Side-chain swaps in a minibinder against UPF0125 protein HNQ86_000691

The site on HNQ86_000691, a UPF0125 protein from Pseudomonadota, posed a problem of mixed chemistry. Its strands and loops placed small nonpolar side chains and aromatic rings beside charged groups of both signs, so a binder had to cover greasy surface without stranding polar groups away from water. The structures and binding outcomes given here all came from prediction, and none was measured.

Target sequence: MAESISVQVAYAAPDSVYLRDLRLPAGATVADALQACDLGQVLPALDVSALPVGIFSRKVGHDHRLRDGDRVELYRPLQLDPMQARRRRARGQDD

Starting binder, a helical minibinder of 91 residues: SNNLLGMSMEEVVERVMEAVKSEEKREILDKGAREAVKEFPEFRKEIIKLKLLLLDGSPDAVGAMKKLLRKIKGNPKLHRMFLRTMKQVLN

Structure prediction before any mutation:
């Protein structure tokens, strides 16, 4: 199996979306995609290896094996607790 | 005006953010976004950005939704797909 797969890496930056297309060997993992992309150089304050990730909104581990056409989505740091979302929503629903 | 589905944009965003705490509603939002990107790839950055901001619970999601709706104003099919997805998420 000498095939490659095409995947995307996406992250919502403050003023834009980071979106890159990558070609990886078949069998590559999320960790391999994150190593191959330049997100850590574009956003150097971001510890990319520590971010929660998902494939099309389904959370997965960094060892998750990718399929052709997958989008690796990185979620913002420290988004592990639903109370964070409620705090941000409170600006639009005071009281 | 900023009415959508009989609600303010802020209310739609808030309700979607609450709904997508469930895996079922996240999958519905994701499926709608993927269909829209496949058919209208020229809007992929705005569509993907809005989805990610909604999943993160970001206050920037309201602005992203307004921007997407302005950009698709001349695209009635994509506008109908957007409304269909929002209705399905909020159902």
């Amino acid at each position: 199996m000498a095939e490659s797969i095409s995947v995307q890496v996406a992250y919502a930056a403050p003023d834009s979306v980071y979106l890159r297309d990558l070609r990886l060997p078949a069998g590559a993992t999320v960790a391999d995609a994150l190593q191959a992309c330049d997100l850590g150089q574009v956003l150097p304050a971001l510890d990319v290896s520590a971010l929660p990730v998902g494939i099309f909104s389904r959370k997965v581990g960094h060892d998750h094996r990718l399929r052709d056409g997958d989008r690796v989505e990185l979620y913002r740091p420290l988004q592990l607790d639903p109370m964070q979302a409620r705090r941000r929503r409170a600006r639009g629903q005071d009281d | 005006s900023n009415n959508l589905l009989g609600m303010s944009m802020e209310e739609v965003v808030e309700r979607v953010m609450e709904a997508v705490k469930s895996e079922e509603k996240r999958e519905i939002l994701d499926k709608g976004a993927r269909e829209a990107v496949k058919e209208f790839p020229e809007f992929r950055k705005e569509i993907i950005k809005l989805k990610l901001l909604l999943l993160d619970g970001s206050p920037d999601a309201v602005g992203a939704m307004k921007k997407l709706l302005r950009k698709i104003k001349g695209n009635p099919k994509l506008h109908r797909m957007f409304l269909r997805t929002m209705k399905q998420v909020l159902n």

Each mutant carried one swap and was compared with the template, meaning the best design up to that point. The starting binder was the first template.

1. Owing to asparagine in place of Asp56, the predicted complex weakened. In binder helix 3, the aspartate had rested against target Arg76, whereas the mutant could not be placed reliably on the target. Asparagine is similar in size but neutral, so a negative charge near that arginine probably mattered. The template kept Asp56.

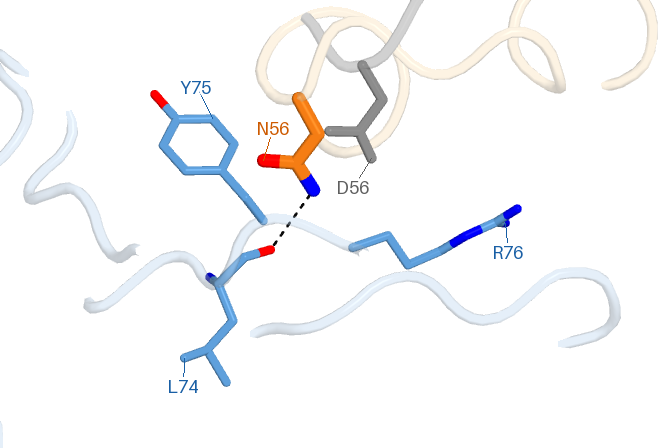
Asparagine in place of binder Asp56, with the old side chain gray, the new one orange, and target Leu74, Tyr75 and Arg76 blue. These views use one predicted model apiece and draw its polar contacts as dashes; the description keeps to bonds found in a majority of the models.

2. As a result of lysine in place of Asp30, much of the predicted affinity was lost. This helix 2 aspartate had lain against target Phe56 and Ser57 and hydrogen-bonded to the serine, close to the like charge of target Glu73. Reversing the charge might have relieved that repulsion, but no dependable binding mode emerged. The short side chain's fit against the loop seemed to count for more, and the swap was dropped.

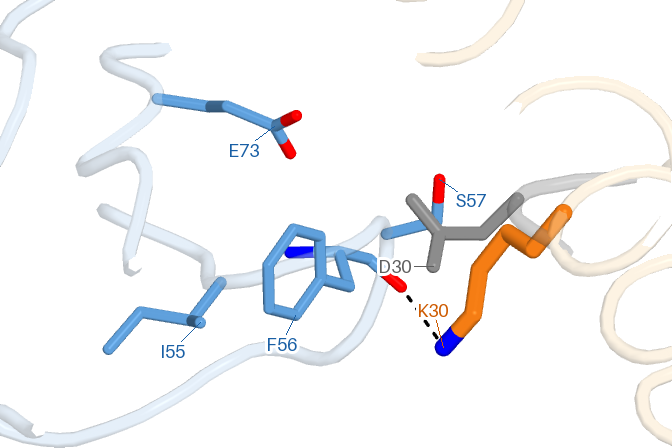
Lysine in place of binder Asp30, with target Ile55, Phe56, Ser57 and Glu73.

3. Once tryptophan was put in place of Leu52, the modelled interaction was severely undermined. From helix 3, the leucine had nestled against target strand residues Ala10, Tyr11, Ala12 and Glu73. The mutant's position was uncertain, plausibly because a bulky indole could not fit where the helix met the strands. Leu52 stayed.

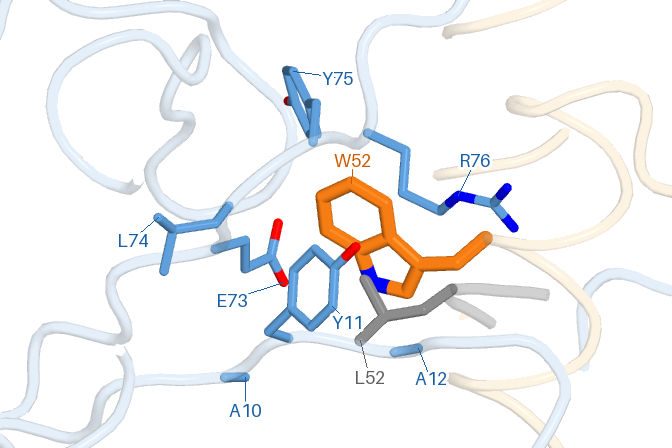
Tryptophan in place of binder Leu52, with target Ala10 to Ala12 and Glu73 to Arg76.

4. Owing to phenylalanine in place of Leu52, the computed complex weakened greatly. The leucine's seat on the target strands again gave way to an unresolved arrangement. Since phenylalanine is also nonpolar, its larger, flat ring was the likely difficulty, and the template was unchanged.

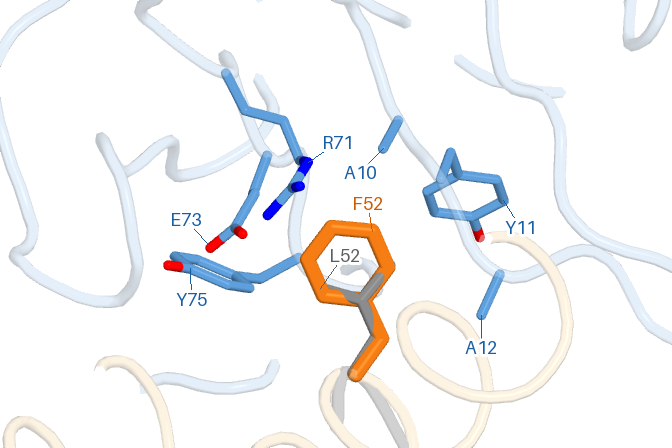
Phenylalanine in place of binder Leu52, laid onto the earlier pose, with target Ala10 to Ala12, Arg71, Glu73 and Tyr75.

5. As a result of aspartate in place of Glu14, predicted affinity was neither appreciably gained nor lost. The helix 1 glutamate had touched and hydrogen-bonded to Gln93 near the target's C-terminus. The shorter aspartate made no lasting contact, while binder Lys49 picked up one with target Val17. The bond to Gln93 appeared dispensable, but the swap was not carried forward.

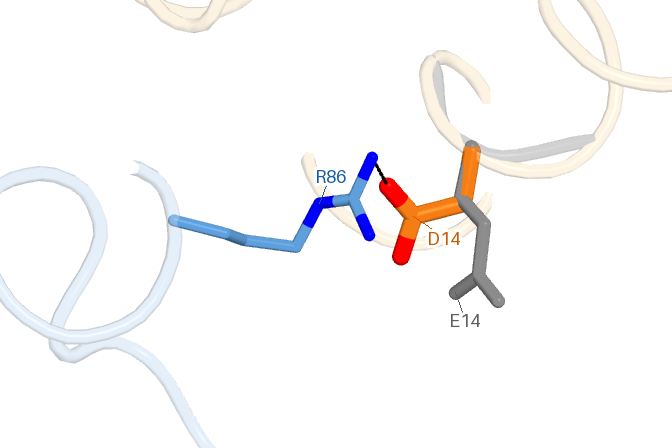
Aspartate in place of binder Glu14, with the old binder laid onto the new pose and target Arg86 drawn.

6. Once leucine stood in place of Asp56, the predicted interaction was badly undermined. The aspartate had met target Arg76, but the mutant yielded no trustworthy complex. Leucine cost more than asparagine had, suggesting that polarity mattered here as well as charge. The swap was discarded.

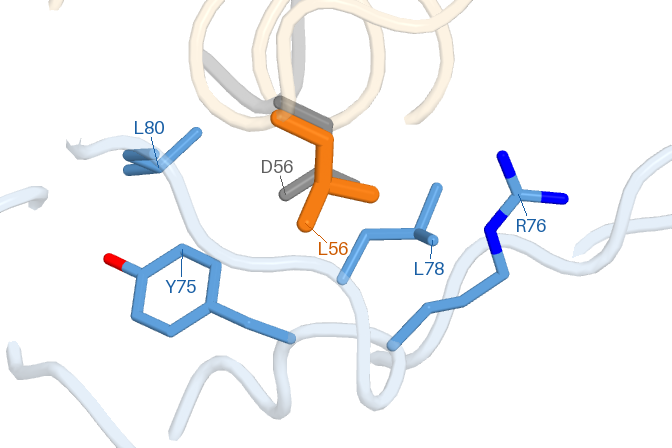
Leucine in place of binder Asp56, with target Tyr75, Arg76, Leu78 and Leu80.

7. Owing to tryptophan in place of Lys49, the modelled complex strengthened greatly. The helix 3 lysine had touched only target Ser16. Tryptophan spread across target Ala12, Pro14, Asp15, Ser16 and Val17 and hydrogen-bonded to the backbone of Ala13 and Ser16. Elsewhere, binder Ser58 gained a hydrogen bond to target Arg76, and binder Asp60 reached target Pro14. The broad, rigid ring probably suited this turn between strands by covering surface that lysine had left open. This mutant became the template.

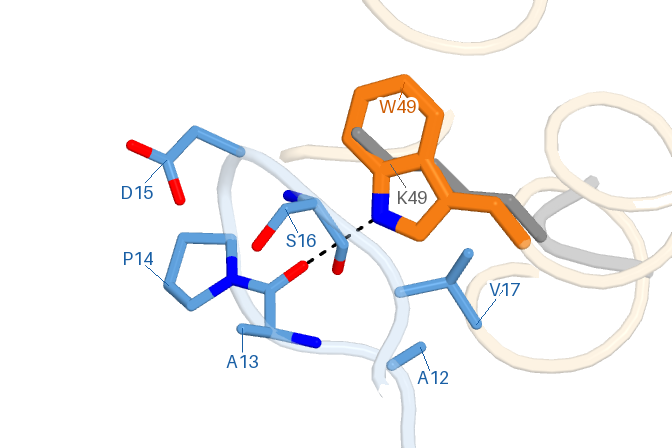
Tryptophan in place of binder Lys49, with target Ala12 through Val17.

8. As a result of tryptophan in place of Asp56, predicted affinity fell sharply. In the new template, the aspartate lay against target Tyr75 and Arg76 and hydrogen-bonded to the Arg76 backbone. Tryptophan added contacts with target Ala12 and Leu74 but lacked that bond, and the binder shifted. Binder Glu23 gained a salt bridge to target Arg58, while binder Leu52 left target Tyr75 and binder Ser58 lost its bond to Arg76. Wider contact apparently could not repay the disturbed polar network, so Asp56 was retained.

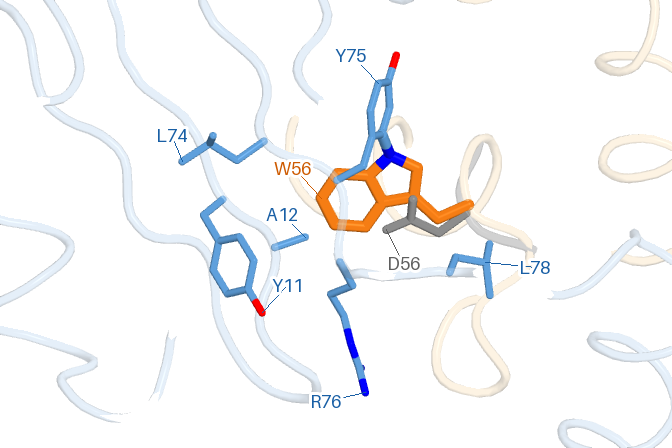
Tryptophan in place of binder Asp56, with the old binder laid onto the new pose, beside target Ala12, Leu74, Tyr75 and Arg76.

9. Once glutamate was put in place of Asp60, the computed interaction was preserved much as in the template. This helix 4 position still touched target Pro14, and the longer side chain added a salt bridge to target Arg76. The bridge brought no clear benefit, perhaps because ordering a flexible side chain and shedding water offset the attraction. Asp60 stayed.

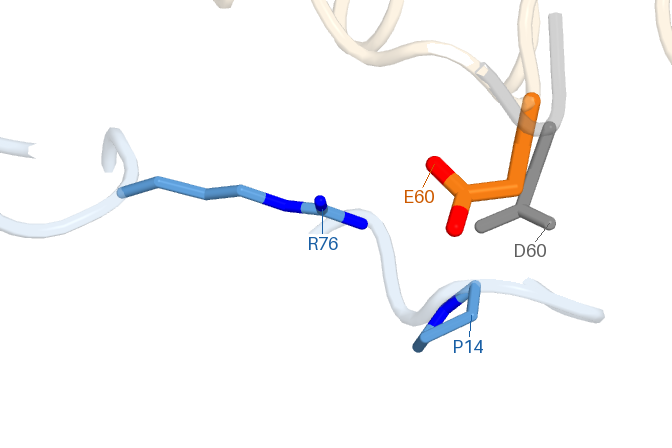
Glutamate in place of binder Asp60, with target Pro14 and Arg76.

10. Owing to tyrosine in place of Arg34, the predicted complex weakened markedly. The helix 2 arginine had leaned on target Phe56, whereas tyrosine found no steady partner. Binder Arg26 and Lys51 also lost their hydrogen bonds to target Ser57, and binder Leu52 lost touch with target Tyr75. Arginine can pair favorably with aromatic rings, and that contact may have steadied its neighbours. The swap was set aside.

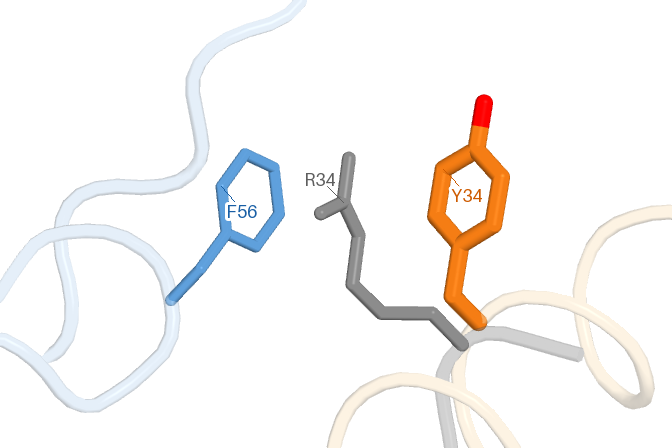
Tyrosine in place of binder Arg34, with target Phe56.

11. As a result of asparagine in place of Asp56, now on the Trp49 template, predicted affinity declined. Asparagine kept the hydrogen bond to the backbone of target Arg76 but no longer sat snugly against that residue or target Tyr75. The bond alone thus seemed insufficient, again pointing to a role for the charge. The template kept its aspartate.

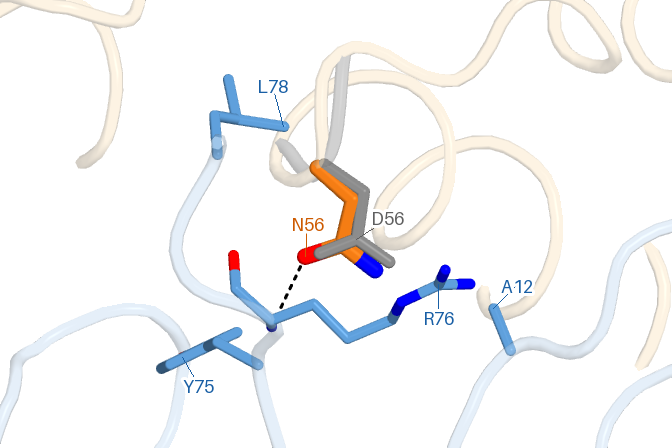
Asparagine in place of binder Asp56, with the old binder laid onto the new pose, beside target Ala12, Tyr75, Arg76 and Leu78.

12. Once methionine stood in place of Lys51, the modelled interaction was strongly undermined. The helix 3 lysine had formed a salt bridge with target Glu73 and a hydrogen bond with target Ser57, despite the nearby positive charge of target Arg71. Methionine merely touched Arg71. Binder Arg26 and Asp56 lost their bonds to the target backbone, and binder Leu52 parted from target Tyr11. The amine's partnerships evidently outweighed any repulsion, and Lys51 was kept.

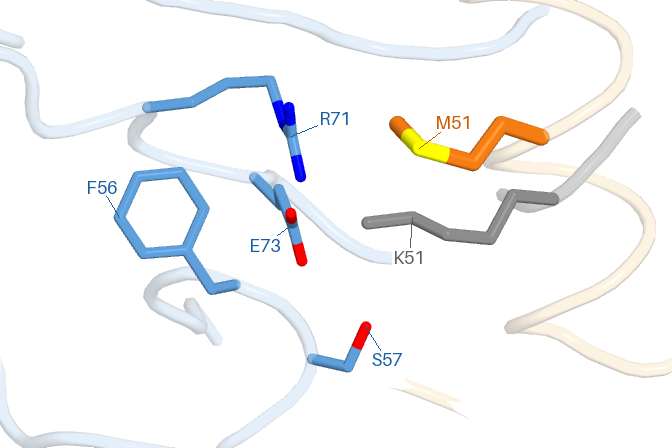
Methionine in place of binder Lys51, with target Phe56, Ser57, Arg71 and Glu73.

13. Owing to methionine in place of Asp30, the computed complex weakened greatly, and its geometry could not be settled. Methionine removed the like charge near target Glu73, but also the carboxylate that could accept a hydrogen bond from target Ser57. Together with the lysine mutant, this suggested a need for a short acceptor there. The swap was rejected.

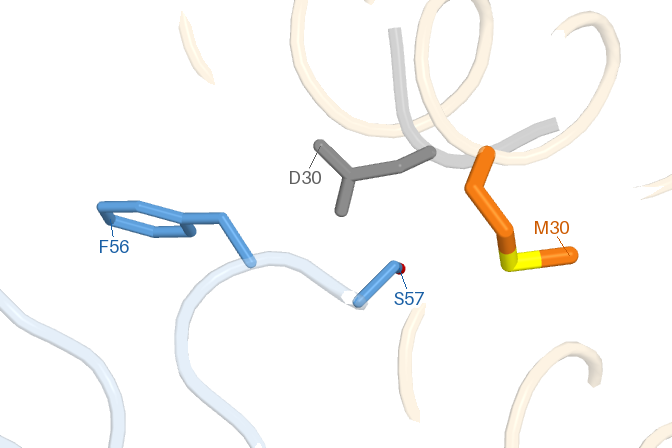
Methionine in place of binder Asp30, with target Phe56 and Ser57.

14. As a result of tryptophan in place of Arg26, much predicted affinity was lost. The helix 2 arginine had hydrogen-bonded to the backbone of target Ser57, near the like charge of target Lys59. Tryptophan kept the bond and also pressed against Ser57, although binder Ser58 lost its bond to target Arg76. These contacts did not readily explain so large a loss. Arg26 remained.

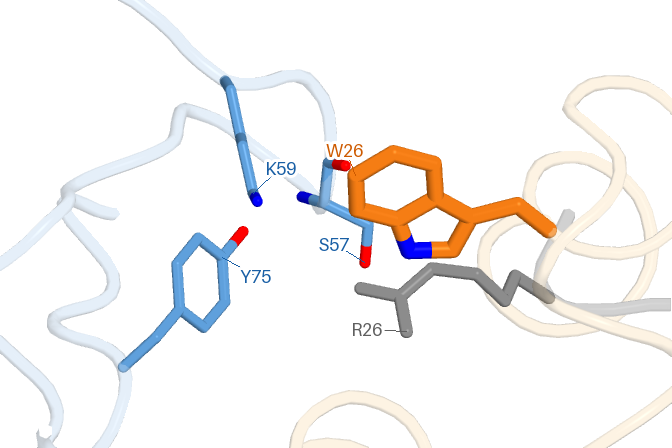
Tryptophan in place of binder Arg26, with target Ser57, Lys59 and Tyr75.

15. Once glutamate was put in place of Arg44, the predicted interaction was strengthened. The helix 3 arginine had simply rested on target Leu19. Glutamate kept that contact and added a hydrogen bond to target Gln8 as the binder shifted position. Its methylene groups probably served the leucine while its carboxylate accepted a bond from the glutamine. This mutant, carrying both Glu44 and Trp49, became the template.

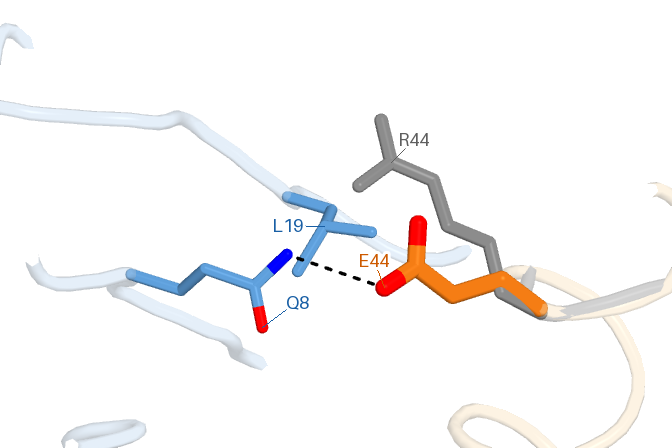
Glutamate in place of binder Arg44, with the old binder laid onto the new pose, beside target Gln8 and Leu19.

16. With arginine in place of Met81, the modelled complex stayed about as strong as before. The binder shifted, but neither side chain made a persistent target contact from helix 5, which probably explained the indifference. The swap was not adopted.

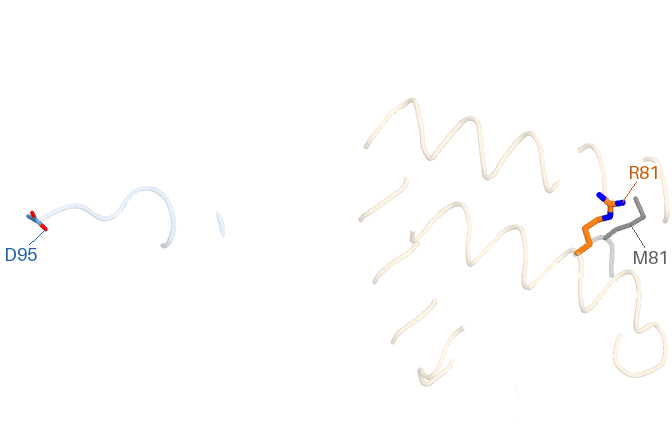
Arginine in place of binder Met81, with target Asp95.

17. As a result of glutamate in place of Leu52, computed affinity dropped steeply. The template's leucine covered target Ala10, Tyr11, Ala12, Glu73 and Tyr75, while the mutant had no reliable placement. Burying a carboxylate on largely nonpolar surface beside Glu73 was probably too costly. The template stood.

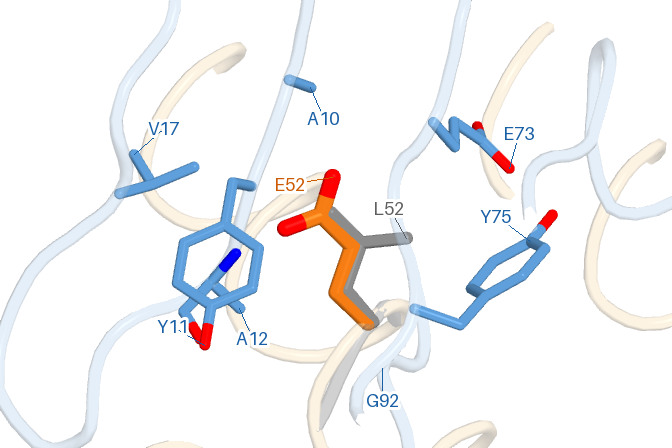
Glutamate in place of binder Leu52, laid onto the earlier pose, with target Ala10 to Ala12, Val17, Glu73 and Tyr75.

18. Once tyrosine stood in place of Leu52, the predicted interaction was severely undermined. No credible arrangement replaced the leucine's fit on the target strands. Like phenylalanine and tryptophan, tyrosine seemed too large or too flat for that space, and leucine was retained.

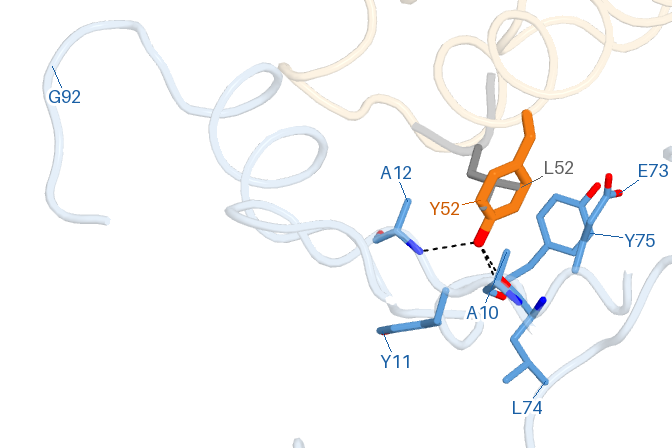
Tyrosine in place of binder Leu52, with target Ala10 to Ala12 and Glu73 to Tyr75.

The best design overall carried tryptophan in place of Lys49 and glutamate in place of Arg44. It was predicted to bind far better than the starting binder, and its interface was modelled with confidence.

Final sequence: SNNLLGMSMEEVVERVMEAVKSEEKREILDKGAREAVKEFPEFEKEIIWLKLLLLDGSPDAVGAMKKLLRKIKGNPKLHRMFLRTMKQVLN

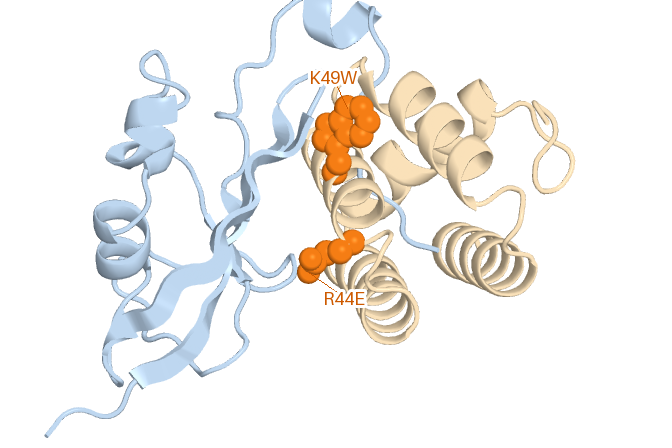
The whole final complex, with the target pale blue, the binder pale orange, and binder Glu44 and Trp49 as orange spheres.

The predictions favored a binder that laid helix 3 across the target's strands. At binder position 52 they preferred a branched, nonpolar leucine against target Ala10 to Ala12. At position 49 they rewarded a broad tryptophan over the turn around target Pro14, and at position 44 a glutamate reaching target Gln8. Binder Lys45, Ile48, Leu53 and Leu55 completed this face, though none was varied.

Around that core, the predictions favored well-placed polar groups: binder Lys51 paired with target Glu73 and Ser57, and a small, negative Asp56 beside target Tyr75 and Arg76. On binder helix 2, Arg26, Asp30 and Arg34 held the target loop at Phe56 and Ser57. The swaps to avoid were aromatic or acidic side chains at binder position 52, neutral ones at 56, aromatics at 26 or 34, and any that gave up the polar bonds of Asp30 or Lys51 to escape a nearby like charge. Added contacts alone did not ensure better predicted binding, and they helped only where the existing polar network survived.